Design review of a minibinder against a bacterial DUF427 domain-containing protein

The starting design was a helical minibinder of 72 residues that lay across strands and loops of its target, a bacterial DUF427 domain-containing protein. All structures and effects on binding described here came from computational prediction, not from laboratory tests.

Target sequence: MSEAPVPSGYQQRPDYRVDLLARTNVMTATLESRRLASSDACLVVDEQDHGLVVYFPRDSVDLTQLEAVDLHTVCPFKGEASYWTVPGGDRPWIAWTYPHPHPPVARLAGYIAFDQSVVAVTIGAGRYTGVRS

Starting design: SKEMEKIKKEYLKAMEKALGDEEKEQAVLLKIFDDTANAKTIEMRLFLRDLHFEYLDMIIEYGKEQAAKANQ

Modelled complex:
Amino acid sequence: MSEAPVPSGYQQRPDYRVDLLARTNVMTATLESRRLASSDACLVVDEQDHGLVVYFPRDSVDLTQLEAVDLHTVCPFKGEASYWTVPGGDRPWIAWTYPHPHPPVARLAGYIAFDQSVVAVTIGAGRYTGVRS
Amino acid sequence: SKEMEKIKKEYLKAMEKALGDEEKEQAVLLKIFDDTANAKTIEMRLFLRDLHFEYLDMIIEYGKEQAAKANQ
């Protein structure tokens, strides 16, 4: 739904923190035993009140293992998200993207993130699970 | 802060000893990851997060230097 402006929360919360960290270390995303993505060009997103989320370049994600779903949500700080799930499963979604991110996080365009409570994402020796710190 | 400076000194010493030893490198990285996850303030979390990535960069650069030597 791109006919109306996506609402922005920055007027209400101008100090809301979203840090984007470009990384050159290899990161991977694996669902059970299946590799969904691997890249040395990820963004790590450290958003206020959230755990770290790894965003993979779209071209590093094996979209043949995923199915786009007709689900669209709005984050006040990142914009409207579009989603994918695993074909034949019962999860409503497992991955998302912001095709038109709000200006403070414009660099998210062209990246895909996974639900880290289900998809194992590795970075160095750590495994990110979406747990808040 | 003085606490953060102490933490950085201890980690720097450990990582300098660990470079080139995959098992020791992983031990240092796992400890930083755990400390980051257990940080009690946002300031400590950001400090440890940045330290974690600084040391990943050190490992990458060390690997590039070793690969360059092997090709000479």

The binder's third helix made most of the contacts. Its Arg45 and Arg49 formed salt bridges with target Asp46, and Arg49 also paired with target Asp19. Further along, Phe53 rested against target Leu21, Arg23, Val44 and Ile123, Asp57 paired with target Arg23, and Ile60 met target Asn25. From the second helix, Leu29 and Phe33 leaned on the target loop spanning Ala125 to Tyr128.

In round 1, mutating binder leucine 56 to aspartate produced far looser predicted binding than the starting design, which remained the current lead. Leu56 had only grazed target Arg23, Asn25, Ile123 and Gly124, yet the variant could not be placed reliably. Partly burying a charge there was probably costly.

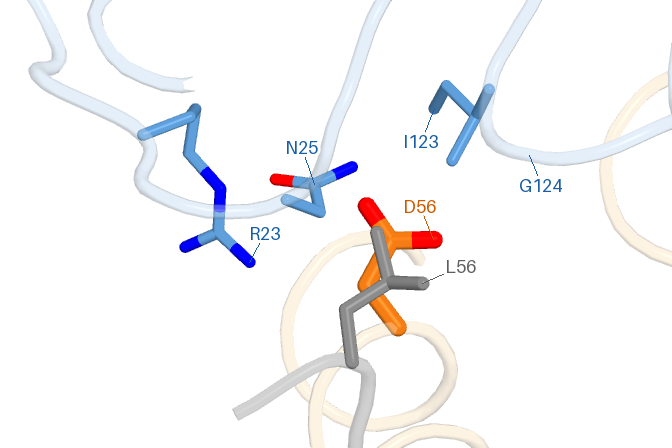
Leucine 56 to aspartate, with the old side chain gray, the new one orange, and target Arg23, Asn25, Ile123 and Gly124 blue. Each close-up shows one of several predicted models, with close polar atoms joined by dashes; the text follows the consensus of the predictions, so the two can differ.

When round 2 introduced phenylalanine 53 to isoleucine and leucine 56 to isoleucine, predicted affinity fell sharply. No dependable arrangement replaced the one seating Phe53 against target Leu21 and Val44. Isoleucine branches close to the backbone and may have fitted this helix poorly, but neither mutation was tested alone.

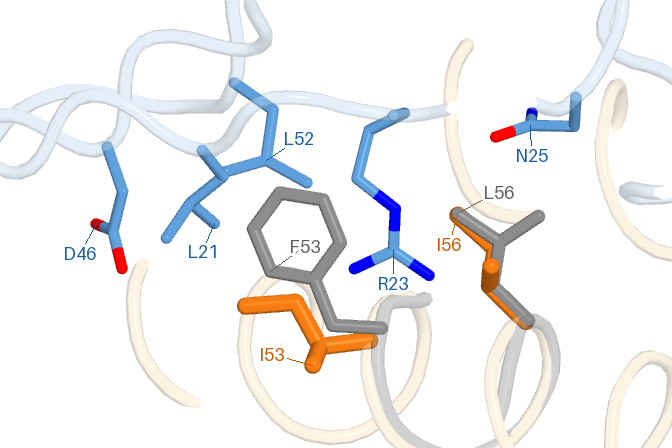
Phenylalanine 53 and leucine 56, each to isoleucine, near target Leu21, Arg23 and Asn25.

For predicted binding, histidine 52 to phenylalanine in round 3 was beneficial, and the variant became the current lead. His52 had brushed target Ile123 and Tyr128, whereas the nonpolar ring settled against target Leu52 and Ile123. The binder shifted, bringing its Gln26, Leu29 and Phe33 onto target Thr122, Ile123 and Leu52, respectively. Its Phe33 left target Tyr128, and its Phe53 backbone lost a hydrogen bond to target Arg23. With so much moving, no single contact clearly explained the gain.

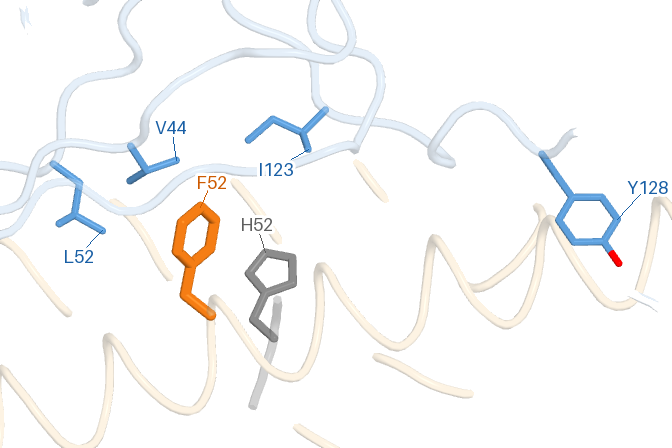
Histidine 52 to phenylalanine, beside target Val44, Leu52, Ile123 and Tyr128.

The round 4 binder, carrying alanine 27 to lysine and glutamate 43 to threonine, was predicted to fall far short of the current lead. Neither position held a stable target contact before or after. Binder Ile42 reached target Arg17, while binder Thr36 and Ile59 came off target Leu52 and Gly124, but these changes hardly explained so large a drop.

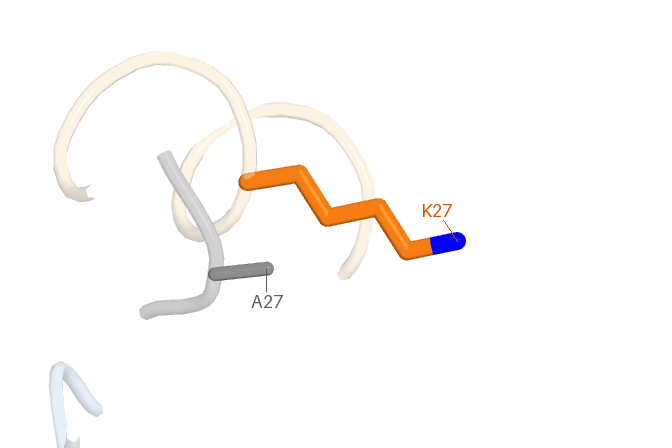
Alanine 27 to lysine, with no target residue near enough to draw.

With phenylalanine 52 to glycine and lysine 64 to arginine in round 5, modelled binding was about as strong as in the current lead, which was kept. Glycine gave up the ring's contacts with target Leu52 and Ile123, and neither residue at position 64 engaged the target consistently. The binder moved, losing several second-helix contacts while its Ile42 and Leu56 found target Arg17 and Gly124. That resettling may have offset the missing ring.

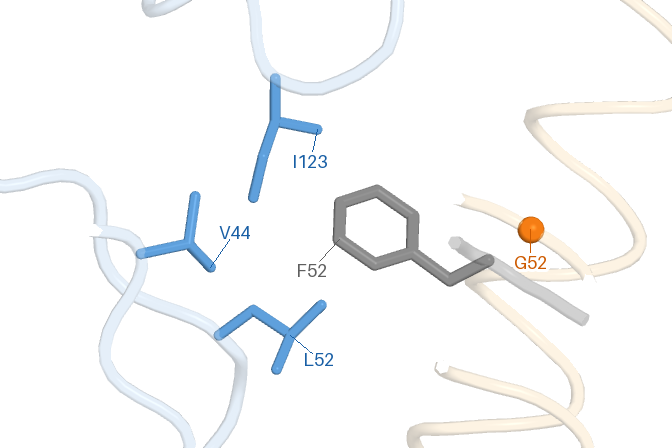
Phenylalanine 52 to glycine, beside target Val44, Leu52 and Ile123.

In round 6, leucine 56 to lysine together with lysine 64 to arginine produced much looser predicted binding. In the current lead, Leu56 nestled among target Arg23, Asn25 and Ile123, but the variant found no convincing placement. A positive charge beside target Arg23 was the likelier cause, although the mutations were not separated.

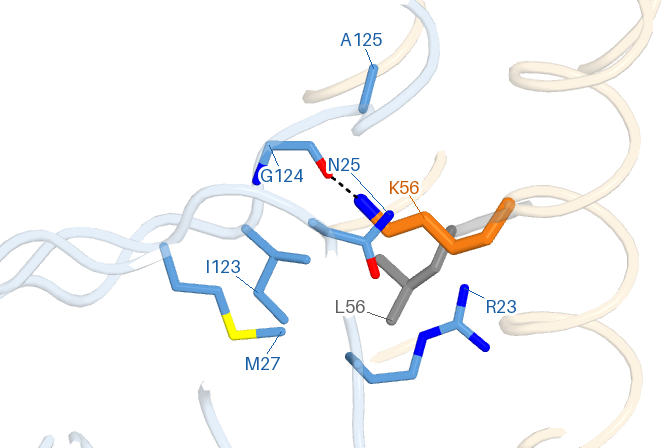
Leucine 56 to lysine, among target Arg23, Asn25, Met27 and Ile123.

When round 7 changed isoleucine 42 to glutamate, predicted affinity held, and the mutation was not carried forward. A glancing contact with target Arg17 became a salt bridge. At the rim of an interface, such a pair may only repay the cost of taking both charges away from water.

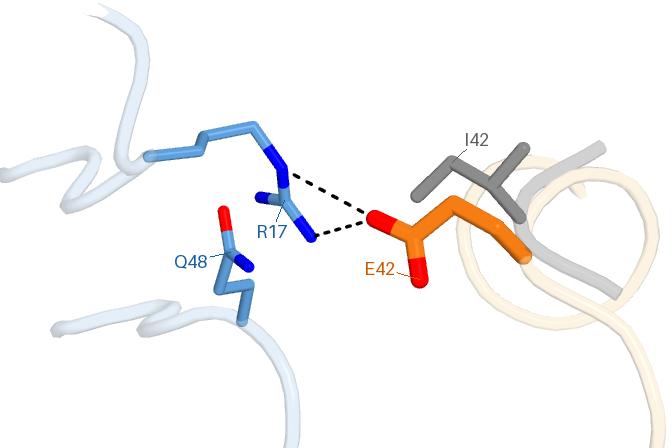
Isoleucine 42 to glutamate, near target Arg17 and Gln48.

As far as modelled binding went, arginine 45 to leucine in round 8 was severely detrimental. Arg45 had paired with target Asp46 and hydrogen bonded to the backbone of target His50. Leucine's side chain could do neither, and the complex became uncertain, suggesting that this patch needed a polar partner.

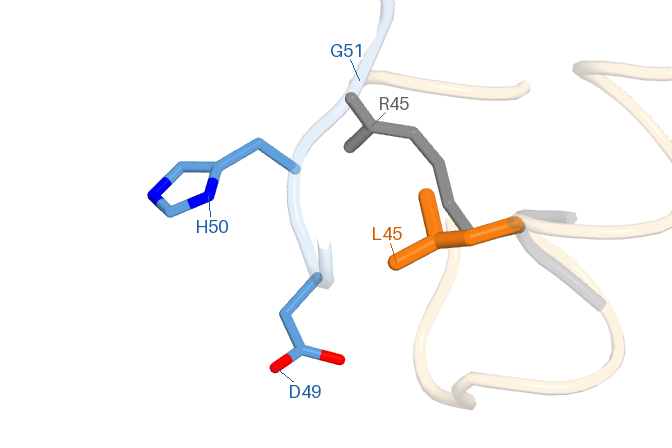
Arginine 45 to leucine, near target Asp49, His50 and Gly51.

The binder carrying aspartate 57 to tyrosine in round 9 was predicted to underperform the current lead by a wide margin. Asp57 had formed a salt bridge with target Arg23, and with tyrosine no trustworthy binding position emerged. The lost charge and the added bulk could both have contributed.

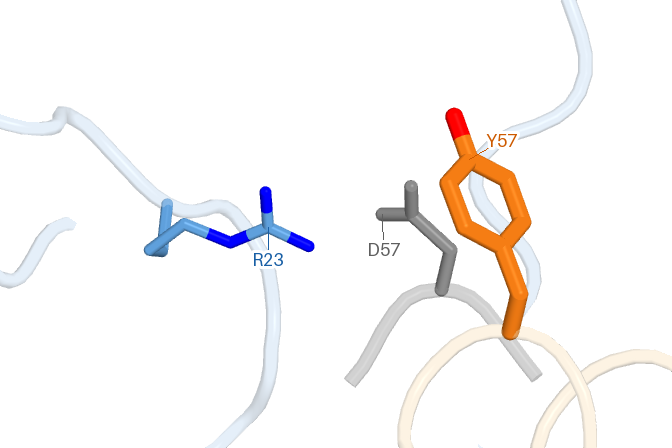
Aspartate 57 to tyrosine, beside target Arg23.

In the leucine 56 to aspartate variant of round 10, computed binding was far weaker than in the current lead. Leucine's fit against target Arg23, Asn25 and Ile123 gave way to a poorly defined complex. As in round 1, a short, charged side chain seemed a poor substitute for a nonpolar one.

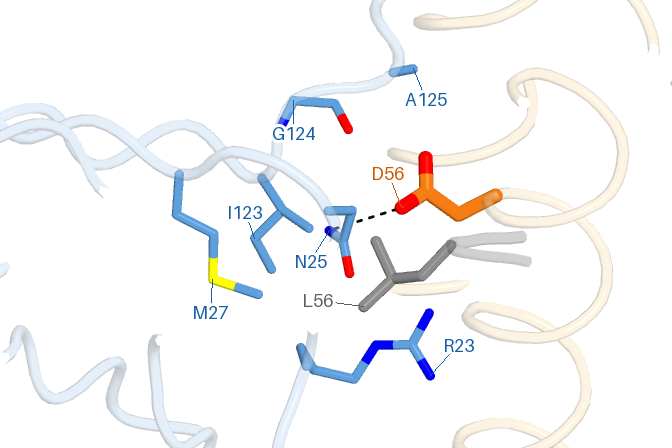
Leucine 56 to aspartate, among target Arg23, Asn25, Ile123 and Ala125.

In round 11, arginine 45 to histidine produced tighter predicted binding and entered the current lead. Arginine had bridged to target Asp46 but also sat near the positive target Arg17. Histidine lay against that aspartate and hydrogen bonded to it, giving up the bond to target His50, while binder Leu56 eased off target Asn25. Being mostly uncharged, histidine plausibly satisfied the aspartate without the repulsion.

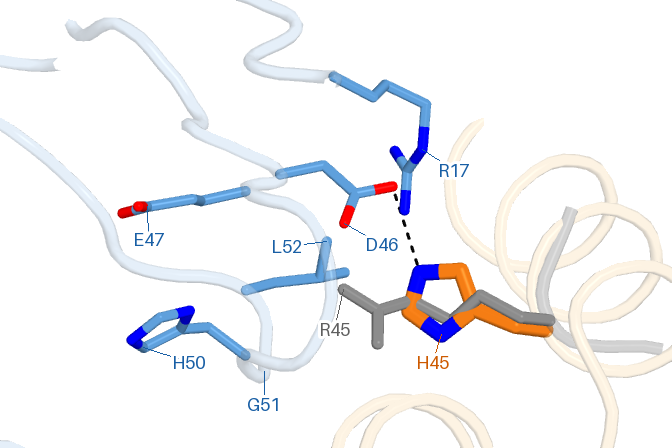
Arginine 45 to histidine, near target Arg17, Asp46 and His50.

When round 12 introduced threonine 36 to valine and phenylalanine 53 to leucine, predicted affinity rose, and both joined the current lead. Val36 kept threonine's contact with target Leu52, now with a wholly nonpolar side chain. Leu53 retained target Leu21 but released target Arg23 and Val44, and binder Phe52 took up the contact with that valine. The hydrophobic face may have fitted better, though neither mutation could be credited alone.

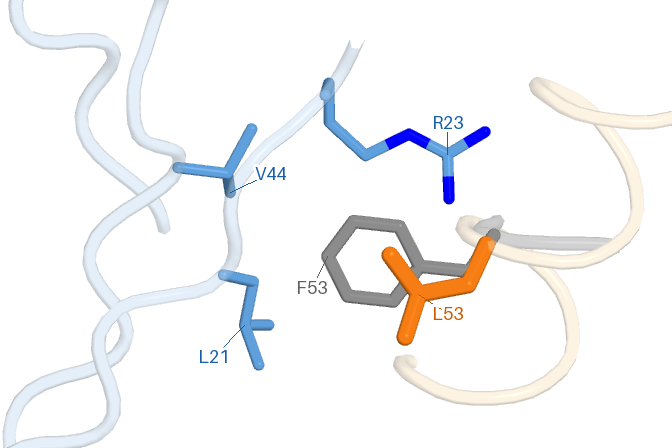
Phenylalanine 53 to leucine, beside target Leu21, Arg23 and Val44.

For computed binding, leucine 56 to aspartate in round 13 was strongly detrimental. This time aspartate formed a salt bridge with target Arg23 and a hydrogen bond with target Asn25, but it lacked leucine's contact with target Ile123. The binder shifted, pulling its Arg49 off target Leu52 and its Ile59 off target Ala125. The new polar bonds apparently could not replace the nonpolar fit.

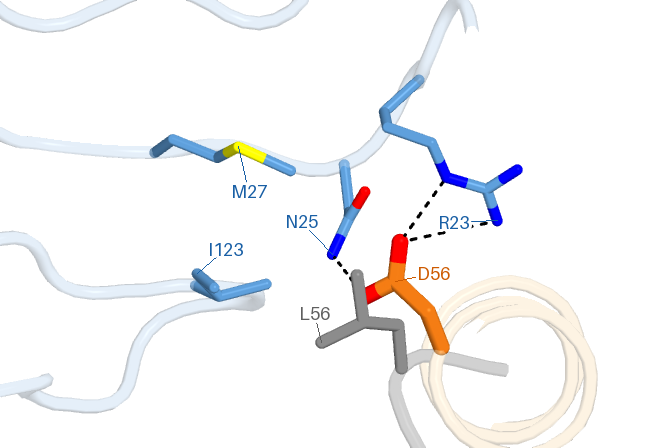
Leucine 56 to aspartate, among target Arg23, Asn25, Met27 and Ile123.

The round 14 binder, carrying phenylalanine 33 to valine, roughly matched the current lead in predicted binding and did not replace it. The ring had rested on target Leu52, which valine scarcely reached. Binder Val36 and Phe52 also covered that leucine, perhaps making the contact dispensable.

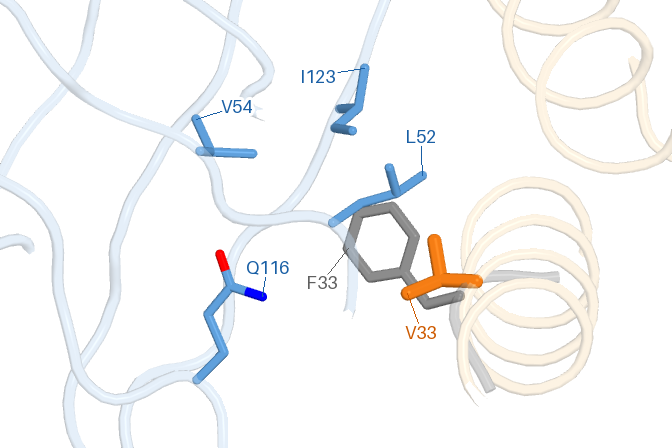
Phenylalanine 33 to valine, near target Leu52, Val54, Gln116 and Ile123.

With isoleucine 60 to methionine in round 15, modelled binding was about as strong as in the current lead, so isoleucine stayed. The longer side chain kept target Asn25 and added target Thr24 and Ala125. The cost of ordering a flexible methionine may have cancelled any benefit.

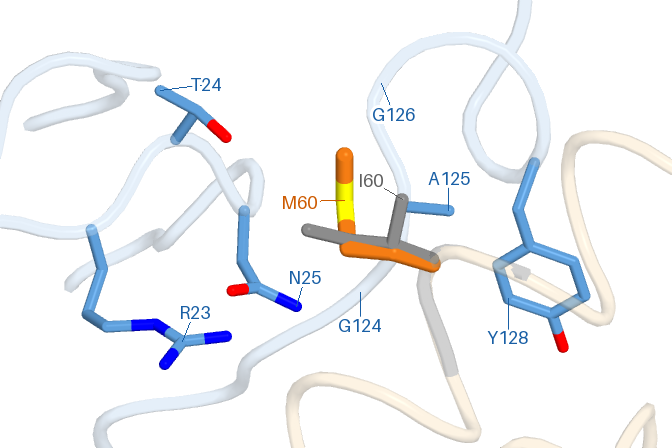
Isoleucine 60 to methionine, near target Thr24, Asn25 and Ala125.

In round 16, aspartate 57 to tryptophan produced looser predicted binding. The salt bridge with target Arg23 dwindled to a faint touch, although binder Leu53 gained contact with that arginine. Taken with the tyrosine result, this suggested that a small acid suited the site better than an aromatic ring.

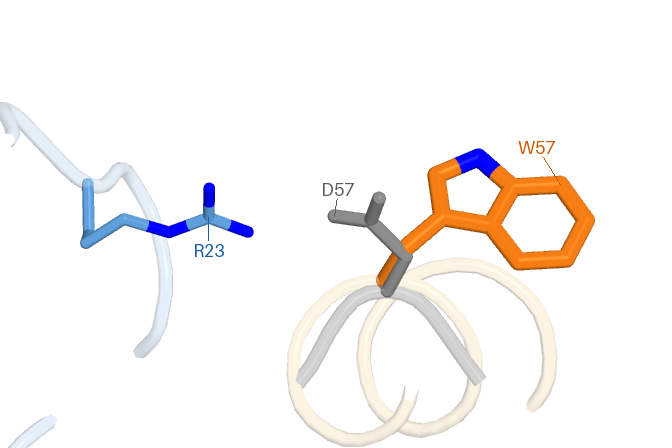
Aspartate 57 to tryptophan, beside target Arg23.

When round 17 introduced leucine 56 to histidine and asparagine 71 to tryptophan, predicted affinity fell steeply. His56 kept leucine's neighbors, reached target Met27, and hydrogen bonded to target Arg23, Asn25 and the Ile123 backbone. Trp71 lost asparagine's light contact with the target's last three residues. Binder Phe33 and Leu53 gained contacts, but binder Arg49, Phe52 and Ile59 lost packing against target Asp46, Ile123 and Ala125, respectively. Those losses may have outweighed the gains, and either mutation could have contributed.

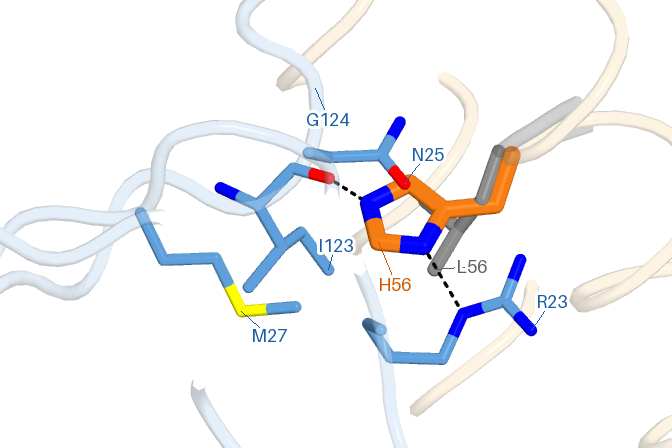
Leucine 56 to histidine, among target Arg23, Asn25, Met27 and Ile123.

As far as predicted binding went, isoleucine 59 to glutamine in round 18 was neutral, and it was not adopted. Isoleucine had lain on target Gly124 and Ala125. Glutamine lay on target Ile123 and Gly124 and hydrogen bonded to target Asn25 and the Ile123 backbone, while binder Leu29 reached target Thr122. The exchange appeared to be an even one.

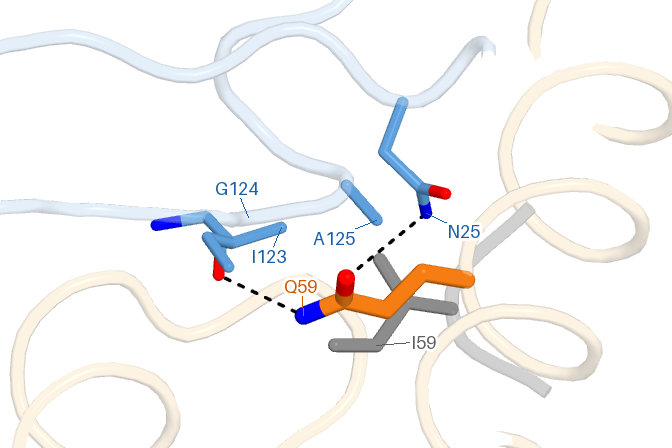
Isoleucine 59 to glutamine, near target Asn25, Ile123, Gly124 and Ala125.

The best design overall came from round 12 and was predicted to bind far better than the start, with a confidently modelled interface. It carried threonine 36 to valine, arginine 45 to histidine, histidine 52 to phenylalanine and phenylalanine 53 to leucine.

Final design: SKEMEKIKKEYLKAMEKALGDEEKEQAVLLKIFDDVANAKTIEMHLFLRDLFLEYLDMIIEYGKEQAAKANQ

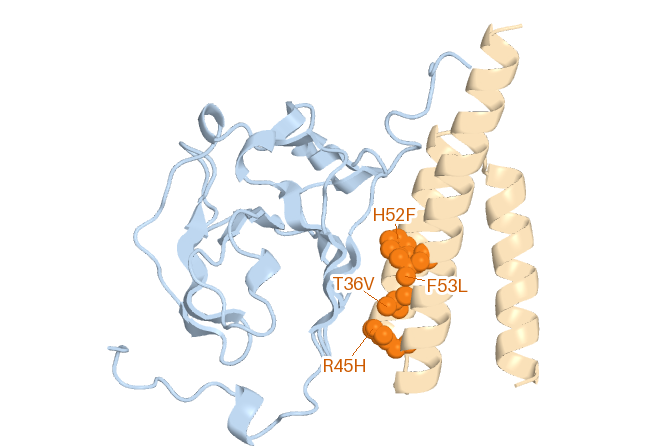
The final complex, with the target pale blue, the binder pale orange and the side chains changed from the start as orange spheres.

The predictions favored a nonpolar binder face, made of Val36, Phe52, Leu53 and Leu56, over target Leu21, Val44, Leu52 and Ile123. Leucine at 56 looked especially important, since every variant replacing it fared far worse, although only aspartate was tested alone. Phenylalanine beat histidine at 52, but a glycine-containing variant suggested that the ring was not essential.

Around that face, the predictions favored matched polar partners: binder His45 for target Asp46, and binder Asp57 for target Arg23. Binder Arg49 bridged target Asp19 and Asp46 but was never varied. Binder positions 33, 42, 59 and 60 each tolerated a substitution without gain. The changes to avoid were leucine at 45, large aromatics at 57, and charged or polar side chains at 56, even when they added hydrogen bonds.